# Antibody Fv variants against a Leptospirillum MPN domain protein

The target was an MPN domain-containing protein from Leptospirillum, possibly a single domain of it. All structures and outcomes here were computed, and none was measured in an experiment.

Target sequence: MANESPQPIFFSMALYQSIVAHARSVHPEECCGLIASDQKGTPVRVIPMTNTLHSPVRYQMDPKEQFSVGKSLRLDGLSLWGIYHSHSISEAYPSVVDVNLAYYPDLFYLITSPVTTPPSLRMFQIKDGKITEVPLIVKEDD

Starting design: VH: QVQLVQSGAEVKKPGASVKVSCKAFGYTFTEHIMHWVRQAPGQGLEWVGWIEPEEGNTRYAQKFQGRVTMTRDTSISTAYMELSRLRSDDTAVYYCARDPFSFRPRLDSWGQGTMVTVSS VL: DIQMTQSPSSVSASVGDRVTIACQASQYIGQKLNWYQQRPGKAPQLLIYAASRLQSGVPSRFSGSGSGTDFTLTINSLQPEDFATYYCQQTFQVRTTFGGGTKLEIK

In silico complex, binder last:
Amino acid sequence: MANESPQPIFFSMALYQSIVAHARSVHPEECCGLIASDQKGTPVRVIPMTNTLHSPVRYQMDPKEQFSVGKSLRLDGLSLWGIYHSHSISEAYPSVVDVNLAYYPDLFYLITSPVTTPPSLRMFQIKDGKITEVPLIVKEDD
Amino acid sequence: QVQLVQSGAEVKKPGASVKVSCKAFGYTFTEHIMHWVRQAPGQGLEWVGWIEPEEGNTRYAQKFQGRVTMTRDTSISTAYMELSRLRSDDTAVYYCARDPFSFRPRLDSWGQGTMVTVSS
Amino acid sequence: DIQMTQSPSSVSASVGDRVTIACQASQYIGQKLNWYQQRPGKAPQLLIYAASRLQSGVPSRFSGSGSGTDFTLTINSLQPEDFATYYCQQTFQVRTTFGGGTKLEIK
Repeated sequence: MANESPQPIFFSMALYQSIVAHARSVHPEECCGLIASDQKGTPVRVIPMTNTLHSPVRYQMDPKEQFSVGKSLRLDGLSLWGIYHSHSISEAYPSVVDVNLAYYPDLFYLITSPVTTPPSLRMFQIKDGKITEVPLIVKEDD
Repeated sequence: QVQLVQSGAEVKKPGASVKVSCKAFGYTFTEHIMHWVRQAPGQGLEWVGWIEPEEGNTRYAQKFQGRVTMTRDTSISTAYMELSRLRSDDTAVYYCARDPFSFRPRLDSWGQGTMVTVSS
Repeated sequence: DIQMTQSPSSVSASVGDRVTIACQASQYIGQKLNWYQQRPGKAPQLLIYAASRLQSGVPSRFSGSGSGTDFTLTINSLQPEDFATYYCQQTFQVRTTFGGGTKLEIK
């Protein structure tokens, strides 16, 4: 049994704002993208991706963009850390479709939703169809 | 299908340099990273560095910084590792290994190894 | 650089046994850990990547687990071809590092 008291993960305000701005720019379509960490495991970069489905209820990242980003991360010494997408009208919680399409159980899954003000951003691990929420705290830059 | 074929064994004196080649078959050479890993006799694996073949970017282990140079010739799908100012403790088998381009780095294909012996 | 510590350094076992090999990272690496098998006189071969994903063609008696700093490789029902040396590798940093190896010998 794993530790039941997960440590919160801290996000800078700039990372939060980048995700929310991306979601707003394509609303009511779902946005999607990637988050990279530095060599200490700290999330440091939001990478917006094209949702090829152009859908308010589903997303699929562009395969050419995925290849290009993967190469760029390796060259910059960054690692893939998480995947984000937006919900346009529902809460920031994984849908059945999100769970069924969570092909990367080793990554963090982030969902932003405009249902609250300010928009919510919640983080999950999704393994073998099971959802575990990981506390996410947005901090002001020092 | 994927195959990495390395140059033959080398015997060198201390202070010399060695250049090992690795020719790639069965995949698009420029779309994968090539690593070099060495193994001294009876010892474990030690990462030397990697080269990204499209643009020639390299990353080296700290202990080899300043002594190793990795290059490639994309026209013949061949990667090279040159190690200078050789010492007796550089005696090892040197492997090239392919890292398939993905978000999950791994060494999924290895060359047969090149024995480099440094002795006076 | 991240240091990877394997234990035990060697283990003796019989065909049919279950064996567990441990690997510990000096810092958090998530699930960015690979396992390799090296038979005597041969190049290493990839067994497991991303802590628990089995490489194509690797028998299902091999499994990996762990996250964070502590990882294990398990071999169920050892076969004669499994007597080899096993290495873990962290891929969390660009400067990847290997564990010192665990030699699995026939009893």

Binder residues carry the prefix H: (heavy chain) or L: (light chain), and residues without a prefix belong to the target. Numbering is sequential along each chain and follows no antibody scheme.

In the starting model, the heavy chain covered a target helix running from Gln66 to Leu75. H:Glu52 and H:Glu54 formed salt bridges with Lys71, while H:Asp99 paired with Arg74, flanked by H:Ile33 and H:Pro105. H:Trp50 and H:Asn57 rested against Leu75, whose backbone accepted a hydrogen bond from H:Arg59. The light chain lay alongside, with CDR-L3 on the loop around Gln39 and the other light-chain loops near Leu80, Tyr103 and Asp106.

Each trial was compared with the best design so far, called the baseline.

## 1. H:S102Y and L:F92L

Together, H:S102Y and L:F92L were predicted to stabilize the complex greatly. In CDR-H3, the new tyrosine only grazed Arg74 in this model, as the serine had. In CDR-L3, leucine kept the phenylalanine's contacts with Gln39 and Lys40 and its backbone hydrogen bond to Ser79, and also reached Gly41. Elsewhere, H:Glu55 gained a salt bridge to Lys71, and L:Val94 a backbone hydrogen bond to Gln39.

The smaller leucine may have let CDR-L3 settle closer to the target loop, although neither swap was tested alone. Both entered the baseline.

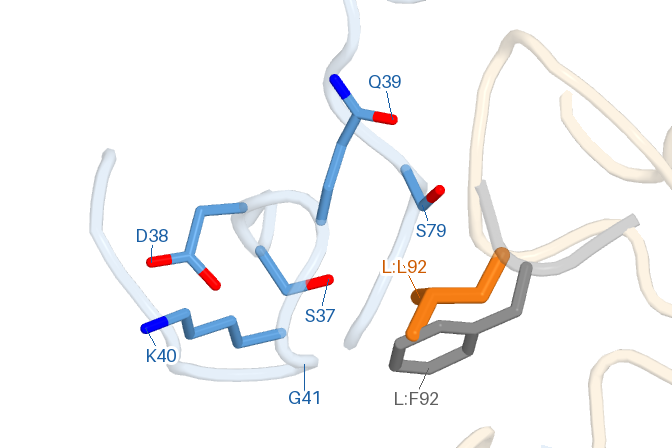
L:F92L beside Gln39, Lys40, Gly41 and Ser79, with the old side chain in gray, the new one in orange and target residues in blue. Dashes in these pictures mark polar contacts in a single prediction; the description keeps to bonds found in a majority of the models.

## 2. H:F103N

H:F103N left the predicted stability about the same. The CDR-H3 phenylalanine had nestled among Leu34, Gln66, Val69, Gly70 and Leu80, whereas asparagine merely brushed Leu80. The salt bridge from H:Glu55 to Lys71 also disappeared. The contacts did not explain why losing so much packing cost so little. The baseline was retained.

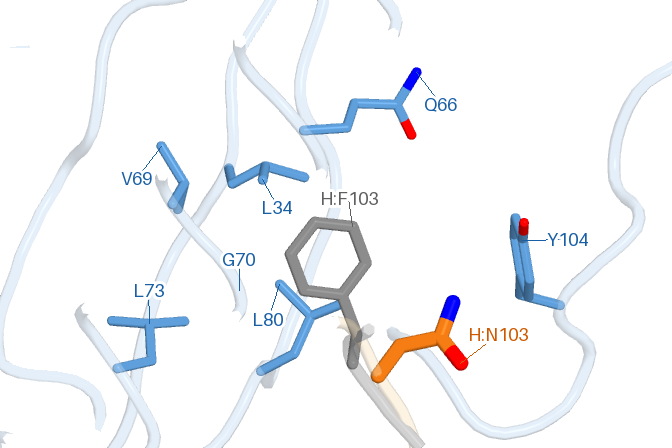
H:F103N with Leu34, Gln66, Val69, Gly70 and Leu80.

## 3. H:W50E

H:W50E was predicted to destabilize the complex severely. The CDR-H2 tryptophan had lain against Leu75, and with glutamate the binder could not be placed reliably. Trading a broad ring for a short, charged side chain probably deprived Leu75 of a hydrophobic partner. The swap was dropped.

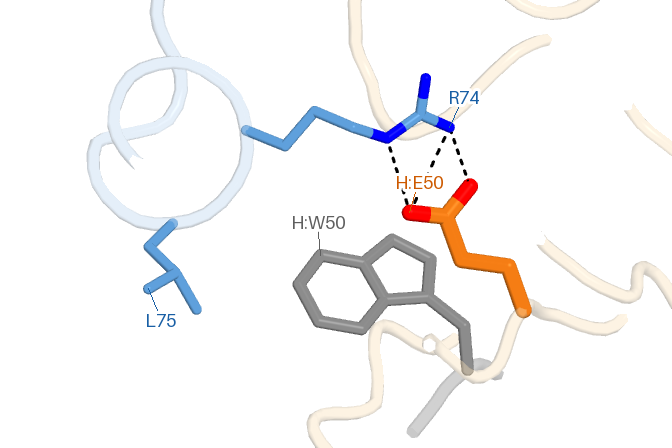
H:W50E near Arg74 and Leu75.

## 4. H:E31D and L:R53S

The pair H:E31D and L:R53S was predicted to stabilize the complex. In CDR-H1, the shorter aspartate still met Phe67. In CDR-L2, arginine had touched Pro105 and hydrogen-bonded to the Tyr103 backbone, while serine made no lasting contact.

The contacts alone did not account for the gain. Holding a long, charged arginine there may have cost more than it returned, but either swap could have been responsible. Both were carried forward.

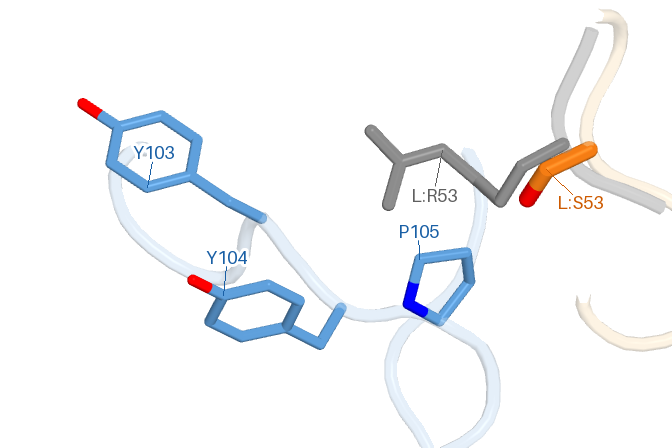
L:R53S beside Tyr103, Tyr104 and Pro105.

## 5. H:R59L

A large destabilization was predicted for H:R59L. The CDR-H2 arginine had donated a hydrogen bond to the Leu75 backbone, which a leucine side chain cannot do, and leucine found no stable contact in its place. Packing shifted elsewhere too: H:Phe103 left Val69 and L:Tyr28 left Gly41, while L:Lys32 met Ser79 and L:Val94 met Arg74. The end of the helix appeared to favor a long hydrogen-bond donor, and the arginine stayed.

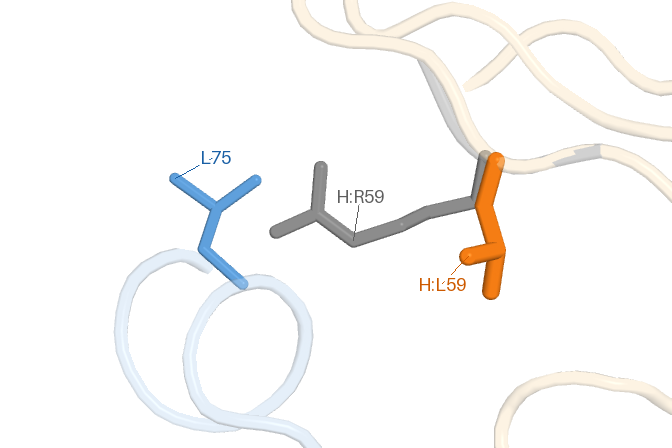
H:R59L next to Leu75.

## 6. L:S52F and L:L92Y

Combining L:S52F with L:L92Y was predicted to destabilize the complex sharply. In the baseline, L:Ser52 of CDR-L2 had skimmed Lys127, and L:Leu92 had fitted against Gln39, Lys40 and Gly41. The variant gave no trustworthy binding geometry, so its contacts could not be read. Tyrosine may have crowded the target loop, though the added bulk in CDR-L2 could also have been at fault. Neither swap was kept.

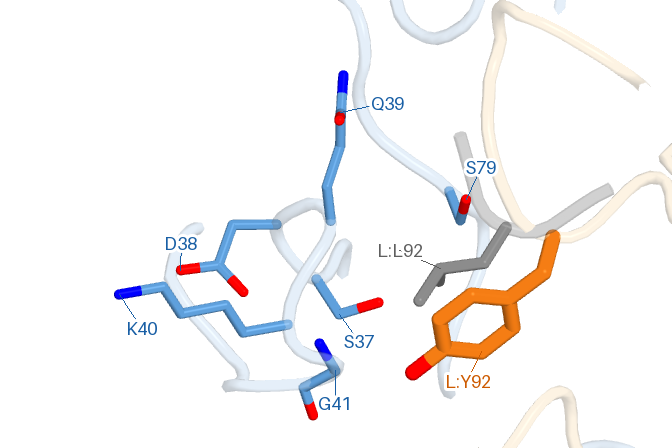
L:L92Y with the Ser37 to Gly41 stretch and Ser79.

## 7. H:W50R and H:Y102R

With H:W50R and H:Y102R, the complex was predicted to be far less stable. H:Arg50 exchanged the packing against Leu75 for a hydrogen bond to the Arg74 backbone, bringing its positive charge close to that of Arg74. In the current baseline model, H:Tyr102 lay along Phe67, Gly70, Lys71 and Arg74. Arginine there kept only the Phe67 contact and a backbone hydrogen bond to Arg74.

H:Phe101 moved onto Arg74 and Leu75, but H:Glu52 and H:Asn57 lost packing on the helix. Adding positive charge beside an already basic helix was a plausible cause of the decline. The baseline stood.

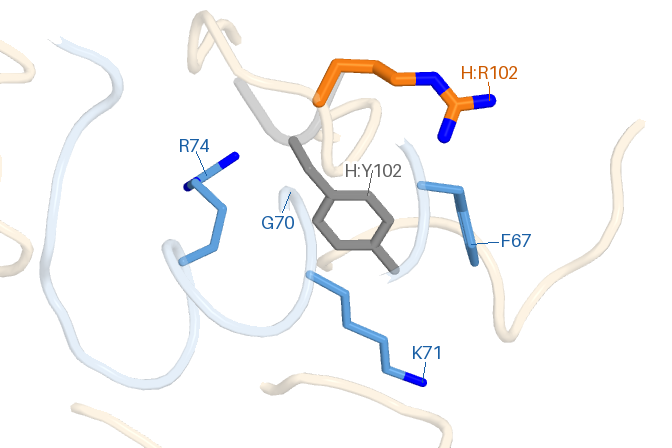
H:Y102R beside Phe67, Gly70, Lys71 and Arg74.

## 8. H:Y102I and L:Y28K

The swaps H:Y102I and L:Y28K were predicted to destabilize the complex strongly. Isoleucine still touched Gly70, Lys71 and Arg74, but lost Phe67 and the backbone hydrogen bond to Arg74. In CDR-L1, tyrosine had covered Gly41, whereas lysine had no consistent partner. Glycine leaves the backbone open to a flat ring, so either tyrosine might have been missed. Both tyrosines stayed.

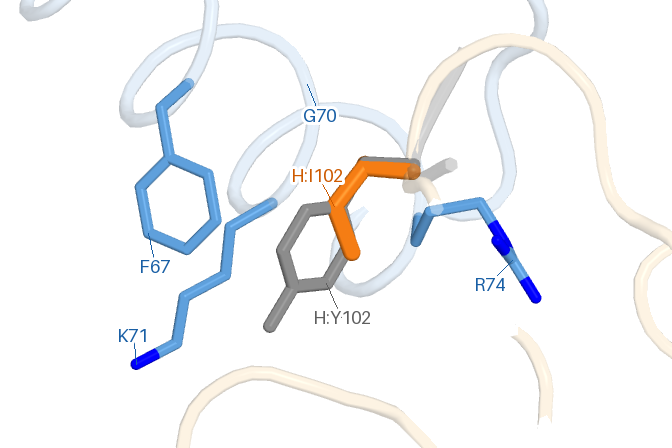
H:Y102I with Phe67, Gly70, Lys71 and Arg74.

## 9. H:I33Q and L:Y28Q

Predicted stability fell with H:I33Q and L:Y28Q. The CDR-H1 isoleucine had pressed against Arg74, which glutamine hardly reached. L:Gln28 gave up Gly41 for a glancing contact with Lys40, and H:Asp31 and H:Phe103 slipped off Phe67 and Val69, respectively. Flexible, polar side chains seemed to be poor substitutes for the original packing surfaces, though the two effects could not be separated. The pair was set aside.

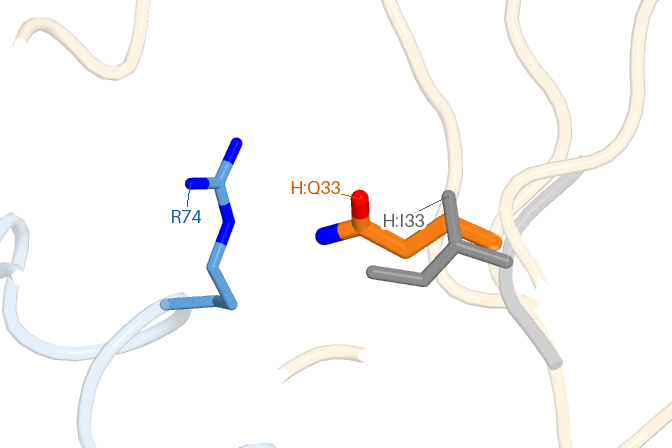
H:I33Q next to Arg74.

## 10. H:E55I and L:Y28N

H:E55I with L:Y28N was predicted to destabilize the complex by a wide margin. H:Glu55 in CDR-H2 had only a marginal contact with Lys71 in this baseline, and isoleucine made a similarly faint one with Leu75. L:Asn28 lost the hold on Gly41.

Every replacement of L:Tyr28 up to this point had accompanied a decline, suggesting that the ring mattered, but each had come with another swap. Removing an acid near Lys71 may also have hurt. The baseline was unchanged.

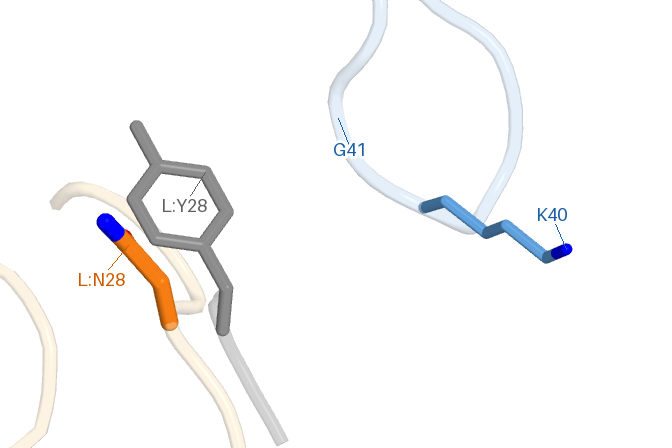
L:Y28N beside Lys40 and Gly41.

## 11. H:W50I

For H:W50I, the prediction was a severe destabilization. Tryptophan had covered Leu75, while the isoleucine variant had no dependable placement on the target. Since a nonpolar replacement fared badly just as glutamate had, the site probably depended on the size and shape of the indole ring as well as its hydrophobicity. Tryptophan was retained.

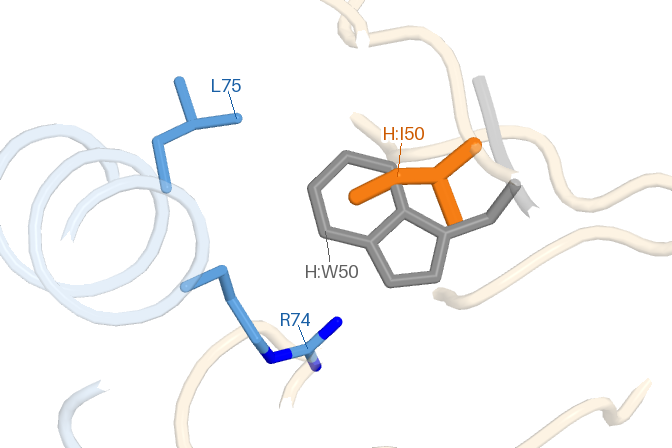
H:W50I near Arg74 and Leu75.

## 12. L:L92H

On its own, L:L92H was predicted to destabilize the complex greatly. Histidine hydrogen-bonded to the Gln39 backbone, but gave up leucine's packing along Gln39, Lys40 and Gly41 and its backbone bond to Ser79. Nearby, L:Lys32 switched its hydrogen bond from the Leu80 backbone to Ser79, L:Tyr28 left Gly41, and L:Ala50 left Asp106. A polar ring here apparently unsettled much of the light-chain interface, and leucine stayed.

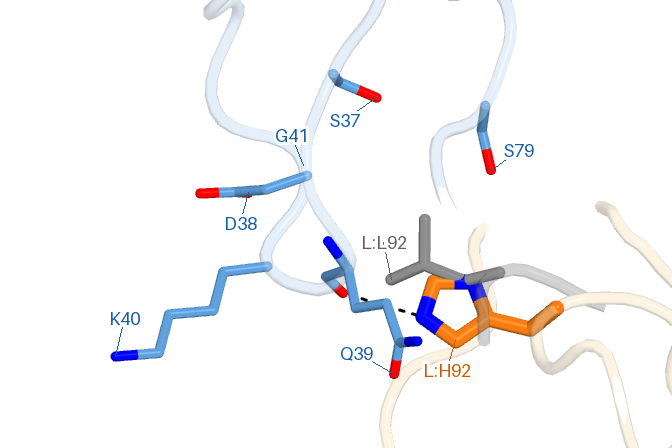
L:L92H with Gln39, Lys40, Gly41 and Ser79.

## 13. H:I33E and H:E54Q

Introducing H:I33E and H:E54Q was predicted to destabilize the complex. H:Glu33 replaced packing against Arg74 with a salt bridge, while H:Gln54 in CDR-H2 reduced a salt bridge with Lys71 to a hydrogen bond. Asp106 also changed its ionic partner from H:Arg104 to L:Lys32. Because Arg74 was already paired with H:Asp99, another acid may have added too little to offset the losses. Neither swap was adopted.

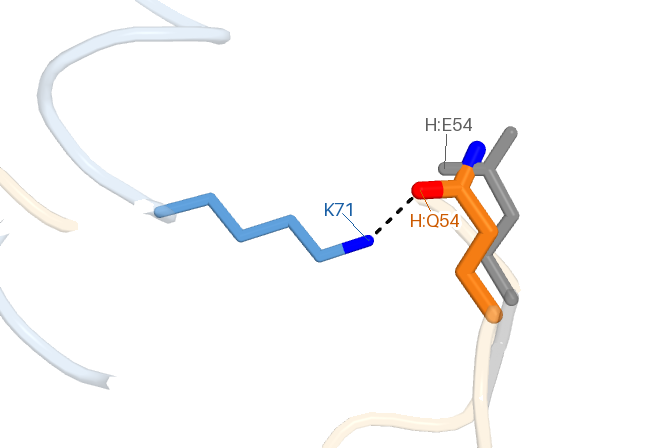
H:E54Q next to Lys71.

## 14. H:F101D

H:F101D was predicted to stabilize the complex. This CDR-H3 phenylalanine had touched Phe67 and Lys71 in the starting design, but in the baseline it made only a backbone hydrogen bond to Arg74, which aspartate preserved. With no new contact to explain the gain, one possibility was that an idle hydrophobic ring had given way to a well-solvated acid complementing the basic helix. The swap joined the baseline.

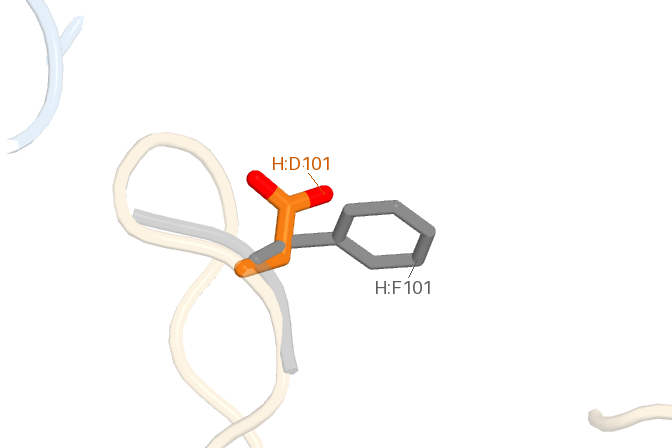
H:F101D, with no target residue near enough to be drawn.

## 15. H:F103L and L:Q93N

H:F103L and L:Q93N together were predicted to be roughly neutral. Leucine kept Gly70 and Leu80 but no longer reached Leu34, Gln66 or Val69. In CDR-L3, asparagine met Gln39 as glutamine had. L:Gln27 gained a hydrogen bond to the Gln39 backbone, while L:Val94 lost its bond to that residue. As in trial 2, the ring of H:Phe103 seemed dispensable, but the baseline was left as it was.

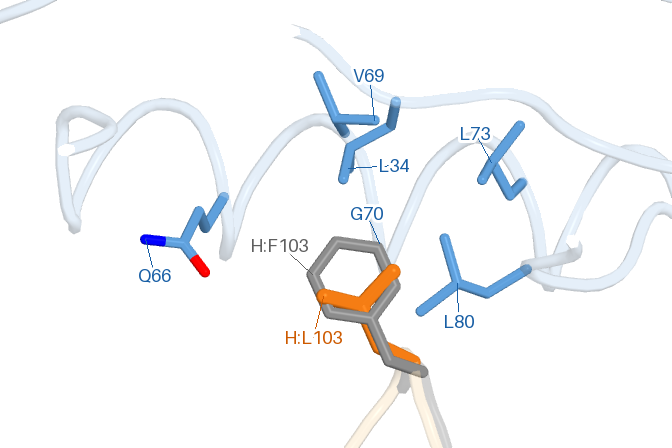
H:F103L among Leu34, Gln66, Val69, Gly70 and Leu80.

## 16. H:D99E

Little change in stability was predicted for H:D99E. The longer CDR-H3 acid maintained the salt bridge with Arg74, although H:Asp101 and H:Tyr102 lost their backbone hydrogen bonds to that residue and H:Phe103 drew away from Val69. The charge pair may have mattered more than the precise loop geometry. Aspartate remained in the baseline.

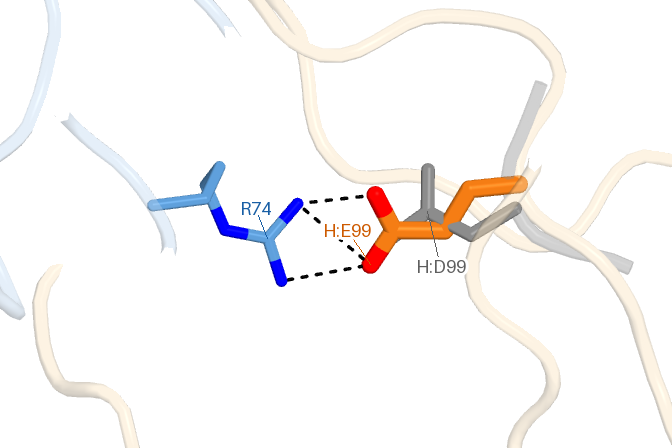
H:D99E beside Arg74.

## 17. H:N57S and H:P105A

The combination of H:N57S and H:P105A was predicted to destabilize the complex heavily. Serine preserved the CDR-H2 contact with Leu75, but alanine in CDR-H3 scarcely reached Arg74, against which proline had rested. H:Tyr102 also lost its packing there, and H:Glu52 came off Leu75. New contacts, including H:Trp50 against Arg74, did not compensate. Proline's rigidity may have held the loop in shape, although the serine could have contributed to the loss. Both swaps were discarded.

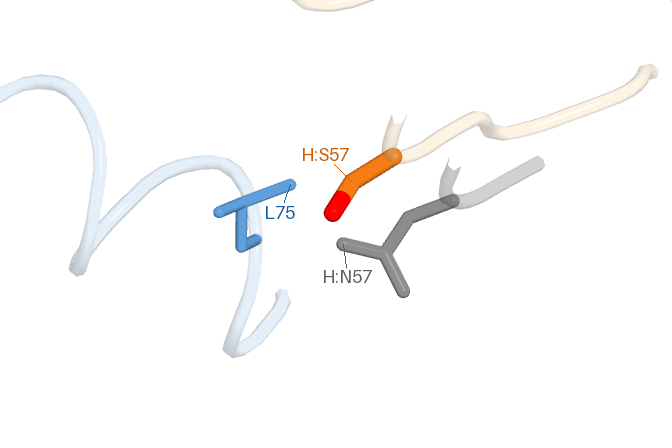
H:N57S next to Leu75.

## The final design

The best design was the baseline from trial 14, carrying H:E31D, H:F101D, H:S102Y, L:R53S and L:F92L. It was predicted to form a far more stable complex than the starting design, and its interface was modelled with confidence.

Final sequence: VH: QVQLVQSGAEVKKPGASVKVSCKAFGYTFTDHIMHWVRQAPGQGLEWVGWIEPEEGNTRYAQKFQGRVTMTRDTSISTAYMELSRLRSDDTAVYYCARDPDYFRPRLDSWGQGTMVTVSS VL: DIQMTQSPSSVSASVGDRVTIACQASQYIGQKLNWYQQRPGKAPQLLIYAASSLQSGVPSRFSGSGSGTDFTLTINSLQPEDFATYYCQQTLQVRTTFGGGTKLEIK

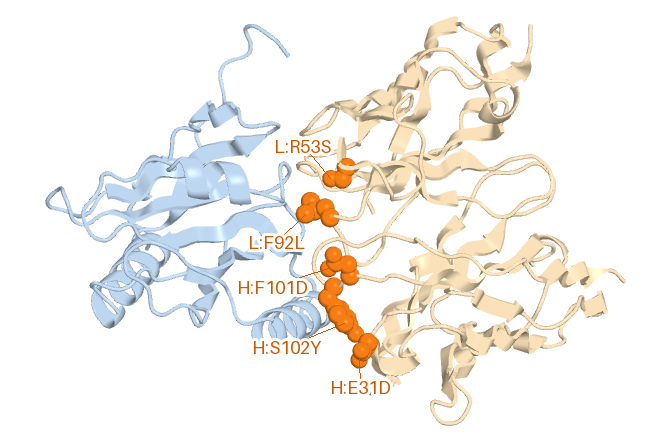
The whole final complex, with the target in pale blue, the binder in pale orange and side chains that differ from the start as orange spheres.

## What the target wants from a binder

Along the helix, the predictions favored acidic side chains combined with close packing. H:Glu52 and H:Glu54 faced Lys71, either acid served at H:99 opposite Arg74, and aspartate was preferred to phenylalanine at H:101. At Leu75, single swaps gave clear support for the broad ring of H:Trp50 and the hydrogen-bond donor H:Arg59. Paired swaps suggested, less firmly, keeping the nonpolar H:Ile33, aromatic H:Tyr102 and rigid H:Pro105 around Arg74.

On the loop from Gln39 to Gly41, the models favored aliphatic leucine at L:92 and probably tyrosine at L:28. Not every contact carried weight: H:103 tolerated smaller side chains, and the best design did without the contacts of L:Arg53.

The predictions argued against shrinking H:Trp50, making H:59 nonpolar or placing a polar ring at L:92, and more tentatively against adding positive charge beside Lys71 and Arg74.